The starting design is a 71-residue helical minibinder, modelled against a winged helix family transcriptional regulator from Nocardioides. The structures here are computed rather than measured, so every effect on binding is a prediction.

Target sequence: MLAVQDVRLDPGSRRVWRGETEIRLSRKEFQLLHALMVRPGDIVTRGELMADVWQTSFYTNSKTIDVHLGWLRRKLGDDPRSPTLITTHRGRGLRFEASADTVAS

Starting binder sequence: PPAEPLVFFLSEYAKTDSERMKEIYEREARFHASLFSIPDLKFMAEIFEFQGDPEHLGMARLLKKLIRERQ

Predicted starting complex, target first:
């Protein structure tokens, strides 16, 4: 069980909660969230995300990360204009924030 | 439906200077977009516009054209 802020993720059952509410994710949305939550507070590069979550190059490029991040944020209630969970760091990658207080949107 | 092919063809469309290749990529994007609901496609366009760079804006522009064609 990974737990960061009020988000809990069980790798074994592939289940996720925000607070008391279970959040249903697609396989790619879950894998993206998991890849970020194993390193809370660390930047995960887009190259690492493509390697860890998207392993094939057929009809796939890194902009698929943006679509899946958008879906994931919507399901988690994480506003991309003022995020508290997942921040985008242009030129570096994505970070699951260890605390809502450290976020600079 | 998987988003990866749609994203790929939208991106290739936005990157190429070839009008012939644009026609091919638009046709492929149209097919893959047809597998999604209109609300889902609109949300993808918003995601691309939020990125703000020329390639994502070009992807959003094509996607909005494809949405208009279905309405």
């Amino acid at each position: 069980m990974l737990a960061v802020q009020d988000v809990r993720l069980d790798p074994g059952s592939r289940r996720v909660w925000r607070g008391e509410t279970e959040i249903r994710l697609s396989r790619k949305e879950f894998q993206l969230l998991h890849a970020l939550m194993v390193r809370p507070g660390d930047i995960v590069t887009r190259g690492e995300l493509m390697a860890d979550v998207w392993q094939t190059s057929f009809y796939t490029n890194s902009k698929t990360i943006d679509v899946h991040l958008g879906w994931l944020r919507r399901k988690l209630g994480d506003d991309p204009r003022s995020p508290t969970l997942i921040t985008t760091h242009r030129g570096r990658g994505l970070r699951f924030e260890a605390s809502a207080d450290t976020v600079a949107s | 439906p998987p988003a990866e092919p749609l994203v790929f063809f939208l991106s290739e469309y936005a990157k190429t200077d070839s009008e012939r290749m644009k026609e091919i990529y638009e046709r492929e994007a149209r097919f893959h977009a047809s597998l999604f609901s209109i609300p889902d496609l609109k949300f993808m366009a918003e995601i691309f516009e939020f990125q703000g760079d020329p390639e994502h804006l070009g992807m959003a522009r094509l996607l909005k054209k494809l949405i208009r064609e279905r309405q």

Three binder helices meet the target. Helix 1 lies against the target's Trp54, the loop holding Tyr59 and Asn61, and the start of the helix that follows. Helix 3 covers that target helix from Asp66 to Arg74 and reaches the loop residues Pro80 and Arg90. Helix 4 gathers around the target's Lys63. Every change below is made in the binder, on the best design so far.

## Positions 4, 5 and 55

Problem: What happens when Glu4 to Leu and Pro5 to Tyr in helix 1 are combined with Glu55 to Trp in helix 4?

Solution: Predicted affinity is lower. Leu4 still rests on the target's Trp54 and Thr64 but cannot keep the hydrogen bond to Trp54. Trp55 touches the target's Lys63 without glutamate's salt bridge, and Tyr5 finds no stable partner. The lost polar contacts may matter, though no single change can be blamed. The starting design stays.

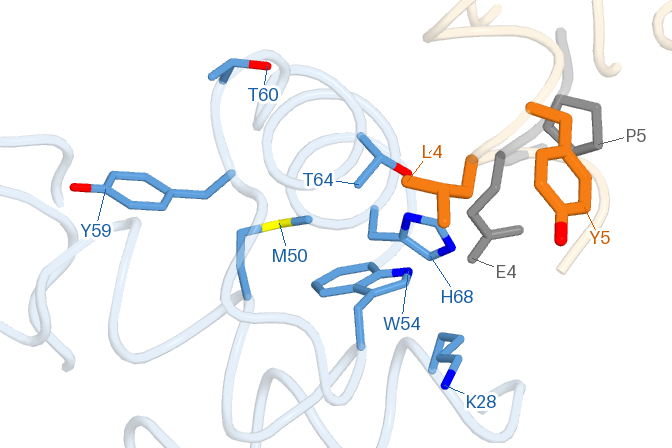
Glu4 to Leu and Pro5 to Tyr near the target's Trp54, Tyr59 and Thr64, with old side chains gray, new ones orange and target residues blue. Each close-up shows one of several predicted models, with close polar atoms joined by dashes; the text goes by what most predictions agree on, which may be fewer bonds.

## Position 47

Problem: How does Ile47 to Val, in helix 3, affect binding?

Solution: Predicted affinity is about the same. Isoleucine spans the target's Asp66, Val67 and Gly70, while valine, one carbon smaller, keeps only Asp66. The binder's Met44 picks up contact with Val67, which may compensate. Ile47 stays.

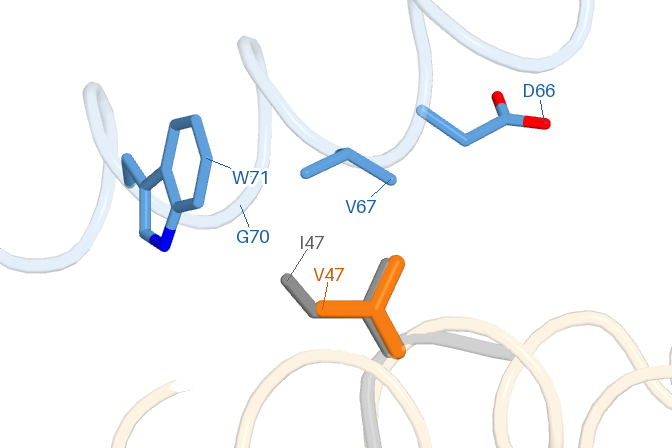
Ile47 to Val beside the target's Asp66, Val67 and Gly70.

## Position 43

Problem: What does Phe43 to Leu do in helix 3?

Solution: This change is expected to hurt. The phenylalanine ring lies across the target's Gly70, Trp71 and Arg74, and leucine reaches only the last two. It probably gives up surface without adding a new kind of interaction, and it is not kept.

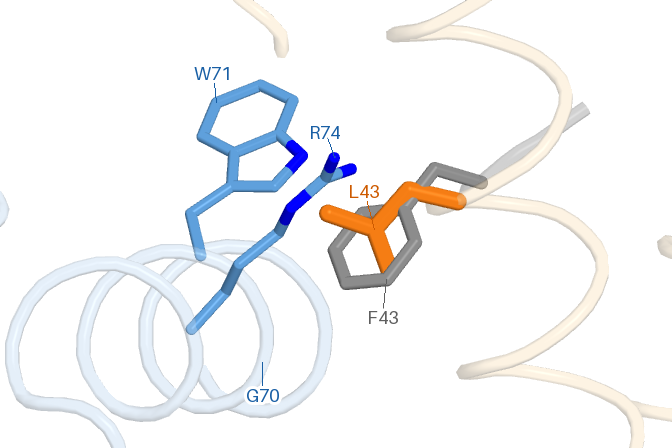
Phe43 to Leu beside the target's Gly70, Trp71 and Arg74.

## Positions 11, 43 and 55

Problem: How does a variant with Ser11 to Ile, Phe43 to Tyr and Glu55 to Met fare?

Solution: It is predicted to bind much more weakly. Ile11 presses against the target's Asn61 and Lys63 but loses serine's hydrogen bond to Asn61, and Met55 cannot form a salt bridge with Lys63. Tyr43 does gain a hydrogen bond to the backbone of the target's Gly70. The polar losses may outweigh that gain, and all three changes are dropped.

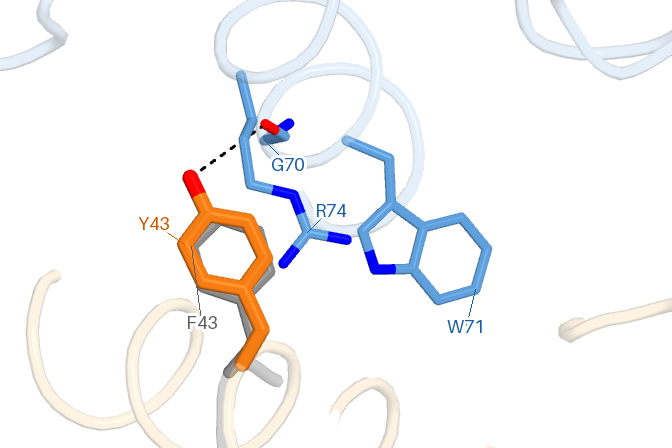
Phe43 to Tyr with the target's Gly70, Trp71 and Arg74.

## Positions 4, 43 and 55

Problem: What follows from Glu4 to Ser, Phe43 to Gln and Glu55 to Tyr together?

Solution: Predicted affinity is far lower, and the binder has no reliable placement. The original residues meet the target at Trp54, Trp71 and Lys63 respectively, so all three contacting helices are altered at once. Their new contacts cannot be read, and the variant is set aside.

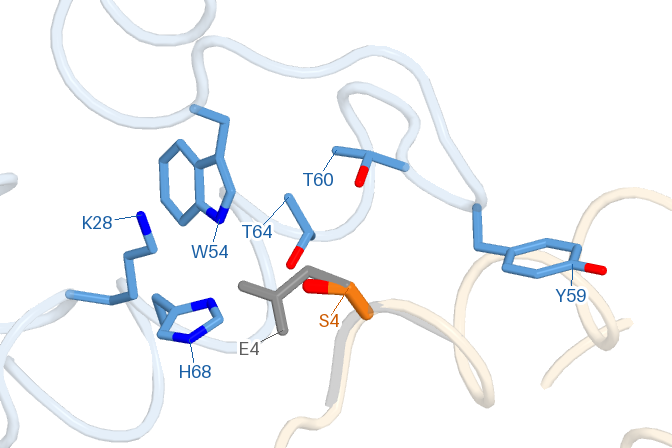
Glu4 to Ser near the target's Trp54 and Thr64, with the variant laid onto the earlier design's pose.

## Positions 7, 8 and 43

Problem: What is the effect of Val7 to Leu, Phe8 to Leu and Phe43 to Trp?

Solution: The combination is expected to hurt badly, and the modelled position of the binder is uncertain. Beforehand, Val7 sits against the target's Lys63 and Thr64, Phe8 against Tyr59, and Phe43 against Trp71. Extra bulk at 7 or 43 could crowd the interface, but that is only a guess. None of the changes is kept.

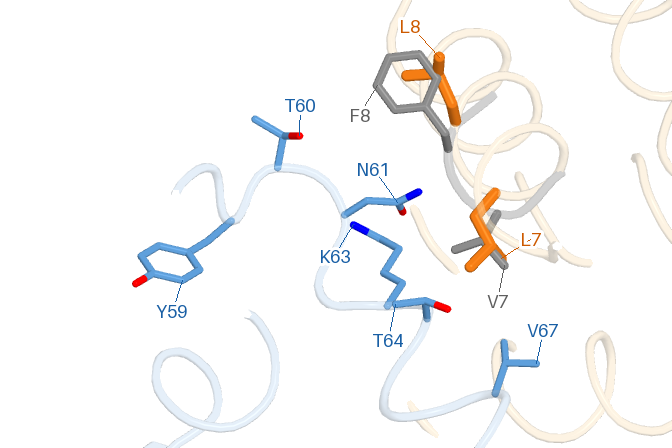
Val7 to Leu and Phe8 to Leu near the target's Tyr59, Lys63 and Thr64.

## Position 56

Problem: What does His56 to Ser do in helix 4?

Solution: The variant is predicted to bind more tightly. Histidine leans on the target's Lys63 and hydrogen bonds to Asp66, whereas serine hydrogen bonds to Lys63 itself. The binder's Asp53, in a nearby loop, now forms a salt bridge with that lysine as Glu55 loses its own. The smaller side chain may let Lys63 settle among better polar partners. Ser56 is carried forward.

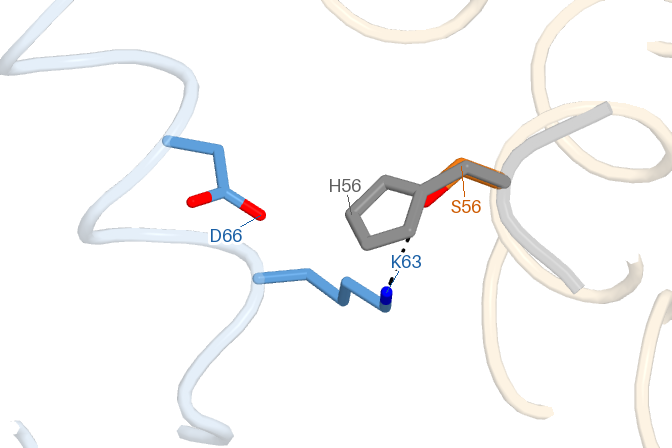
His56 to Ser beside the target's Lys63 and Asp66.

## Position 8

Problem: How does Phe8 to Leu behave alone?

Solution: Predicted affinity is higher. Phenylalanine rests on the target's Tyr59, while leucine only grazes Thr60 and Asn61, and the binder's Pro5 and Phe9 also lose contact with Tyr59. These contacts do not explain the gain. Leu8 joins Ser56 in the best design so far, a reminder that a change cannot be judged by the group it first appears in.

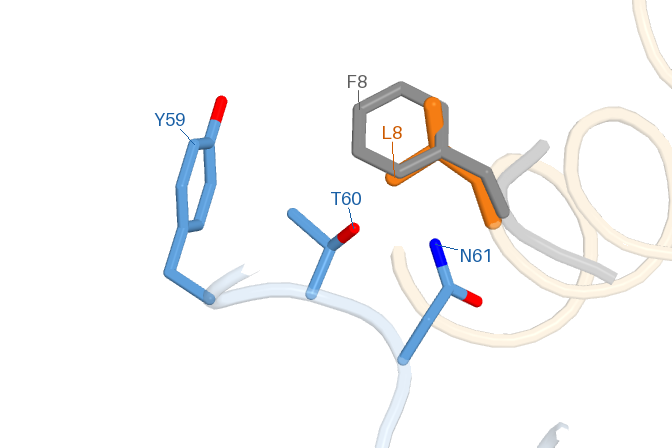
Phe8 to Leu beside the target's Tyr59, Thr60 and Asn61.

## Position 59

Problem: What happens with Met59 to Lys in the binder's helix 4?

Solution: Predicted affinity falls sharply, and no dependable binding pose emerges. Methionine lies against the target's Lys63 as a neutral, flexible neighbor. A lysine there would bring two positive charges together, a plausible cause that the uncertain structure cannot confirm. Met59 stays.

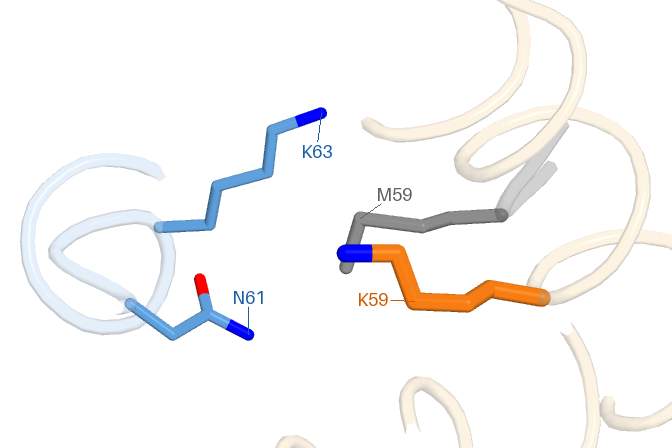
Met59 to Lys near the target's Asn61 and Lys63.

## Position 43 in a new setting

Problem: What does Phe43 to Leu do with Ser56 and Leu8 present?

Solution: Here it is expected to hurt a great deal. Leucine again touches the target's Trp71 and Arg74 while missing Gly70. The contacts do not show why the penalty is larger this time, and Phe43 stays.

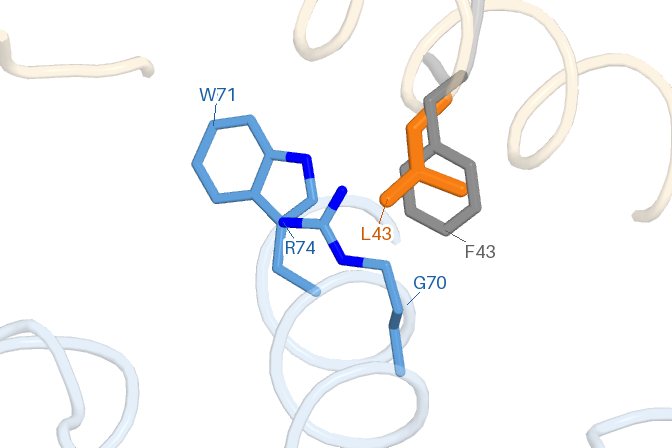
Phe43 to Leu next to the target's Gly70, Trp71 and Arg74.

## Position 55

Problem: Does Glu55 to Asp, in helix 4, make a difference?

Solution: Predicted affinity is essentially unchanged. Glutamate lies along the target's Lys63, and the shorter aspartate hardly reaches it. With the binder's Asp53 now supplying the salt bridge and the negative charge at 55 preserved, there may be little to lose. Glu55 is retained.

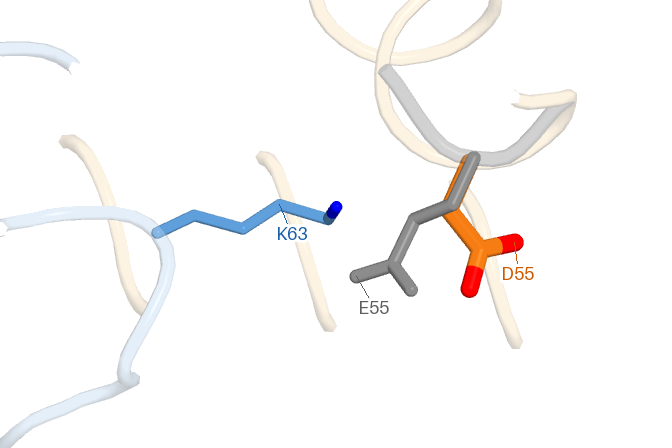
Glu55 to Asp beside the target's Lys63.

## Position 48

Problem: How does Phe48 to Trp fare in helix 3?

Solution: The variant is predicted to bind more weakly. Both rings sit on the target's Val67, so tryptophan adds bulk without finding another partner. The site may suit the smaller ring, though the contacts alone do not show why. Phe48 stays.

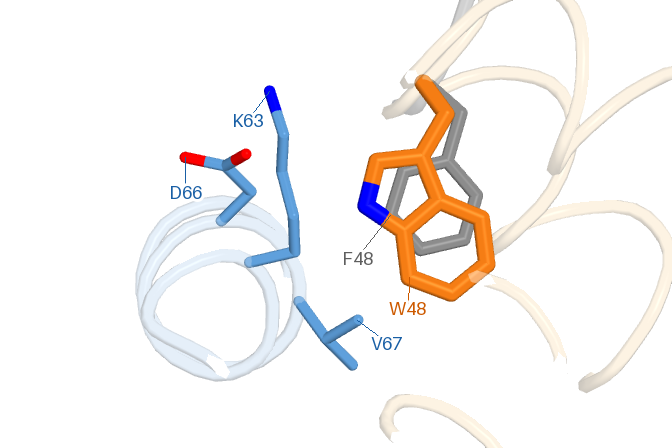
Phe48 to Trp near the target's Lys63, Asp66 and Val67.

## Positions 28, 35 and 43

Problem: What comes of Glu28 to Lys and Leu35 to Phe in helix 2, together with Phe43 to Glu?

Solution: Together they are expected to help. Glu43 gives up the target's Gly70, as leucine does, but keeps contact with Trp71 and Arg74 and adds a salt bridge to that arginine. Positions 28 and 35 have no lasting target contact before or after. The charge pair is the most visible explanation, although indirect effects from helix 2 cannot be excluded. All three changes are carried forward.

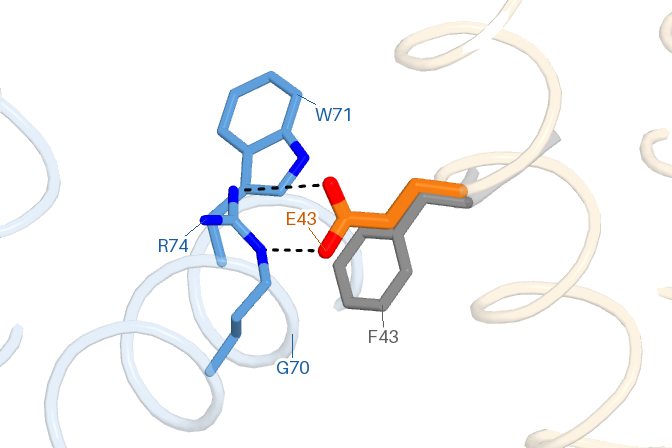
Phe43 to Glu beside the target's Gly70, Trp71 and Arg74.

## Position 9

Problem: What does Phe9 to Tyr do in helix 1?

Solution: Predicted affinity holds about level. In this version of the binder, neither ring touches the target consistently, so the added hydroxyl probably has nothing to engage. Phe9 remains.

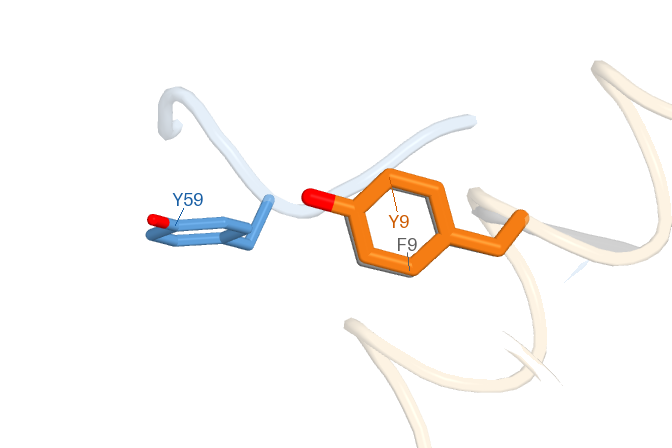
Phe9 to Tyr, shown with the target's Tyr59.

## Positions 4, 48 and 50

Problem: How do Glu4 to Ala, Phe48 to Gln and Phe50 to Ile act together?

Solution: Predicted affinity is much lower. Ala4 keeps the target's Thr60 but loses both the hydrogen bond and the packing with Trp54. Polar Gln48 only brushes Val67 and its neighbors on the target, and Ile50 holds Pro80 but not Arg81. The interface thins in three places, any of which could contribute, and the variant is dropped.

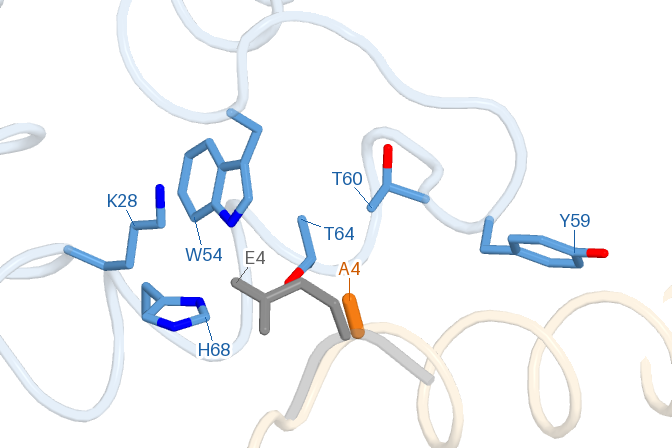
Glu4 to Ala near the target's Trp54 and Thr60.

## Position 50

Problem: What is the effect of Phe50 to Ala alone, in helix 3?

Solution: The change is expected to hurt. Phenylalanine reaches the target's loop at Pro80 and Arg81, while alanine's methyl group holds neither. Aromatic rings often pack well against proline and arginine, so losing that surface likely accounts for the drop. Phe50 stays.

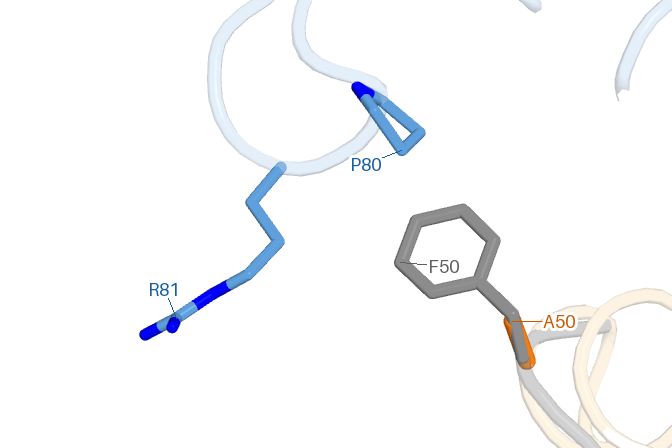
Phe50 to Ala beside the target's Pro80 and Arg81.

## Positions 5, 43 and 50

Problem: What happens with Pro5 to Leu, Glu43 to Arg and Phe50 to Ile?

Solution: This variant is predicted to bind far more weakly. Leu5 makes firmer contact with the target's Tyr59, and Ile50 keeps both Pro80 and Arg81. Arg43, however, loses the target's Trp71 and replaces the salt bridge with a positive charge close to Arg74. Repulsion is the leading suspect, though it is not tested alone. None of the three is kept.

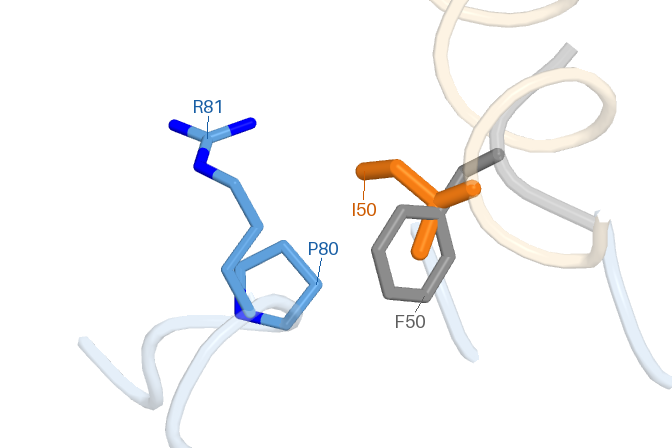
Phe50 to Ile beside the target's Pro80 and Arg81.

## Position 44

Problem: What does Met44 to Ala do in helix 3?

Solution: Predicted affinity drops steeply. Methionine covers the target's Val67 and Trp71, which alanine scarcely touches. The interface also shifts: the binder's Phe36 meets Trp71 and its Asp40 pairs with Arg74, while its Phe50 leaves the Pro80 loop. Met44 appears both to fill a hydrophobic patch and to help seat the helix, so it stays.

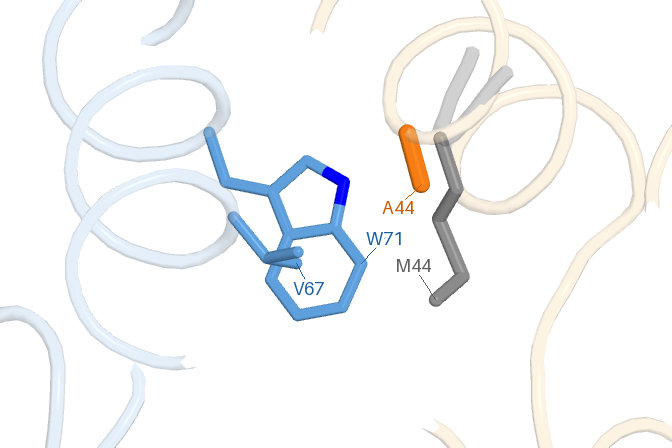
Met44 to Ala beside the target's Val67 and Trp71.

## What this target wants

The best design overall carries Phe8 to Leu, Glu28 to Lys, Leu35 to Phe, Phe43 to Glu and His56 to Ser. Its predicted affinity is far higher than that of the start, and its interface is modelled with confidence.

Final binder sequence: PPAEPLVLFLSEYAKTDSERMKEIYERKARFHASFFSIPDLKEMAEIFEFQGDPESLGMARLLKKLIRERQ

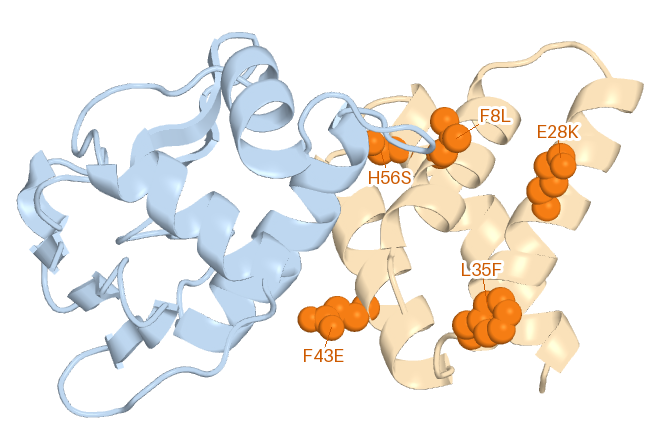
The whole final complex, with the target pale blue, the binder pale orange and side chains that differ from the start as orange spheres.

The predictions favor a hydrophobic center on helix 3. The binder's Met44 covers the target's Val67 and Trp71, Phe48 adds to the cover on Val67, and Phe50 reaches Pro80 and Arg81. Position 47 accepts isoleucine or valine.

Around that center, they favor partners for the target's positive charges. The binder's Glu43 pairs with Arg74, though it arrives with two other changes. The target's Lys63 is best served by a small polar Ser56, an acidic Asp53 and a neutral Met59, with either acid at 55.

On helix 1, leucine is preferred to phenylalanine at 8, and it rests on the target's Tyr59 in the final model. The binder's Glu4 and Ser11 hydrogen bond to the target's Trp54 and Asn61 and look worth keeping, although they are only ever altered alongside other residues.

The predictions argue against alanine at 44 or 50, tryptophan at 48, leucine at 43, and positive side chains facing the target's Lys63 or Arg74.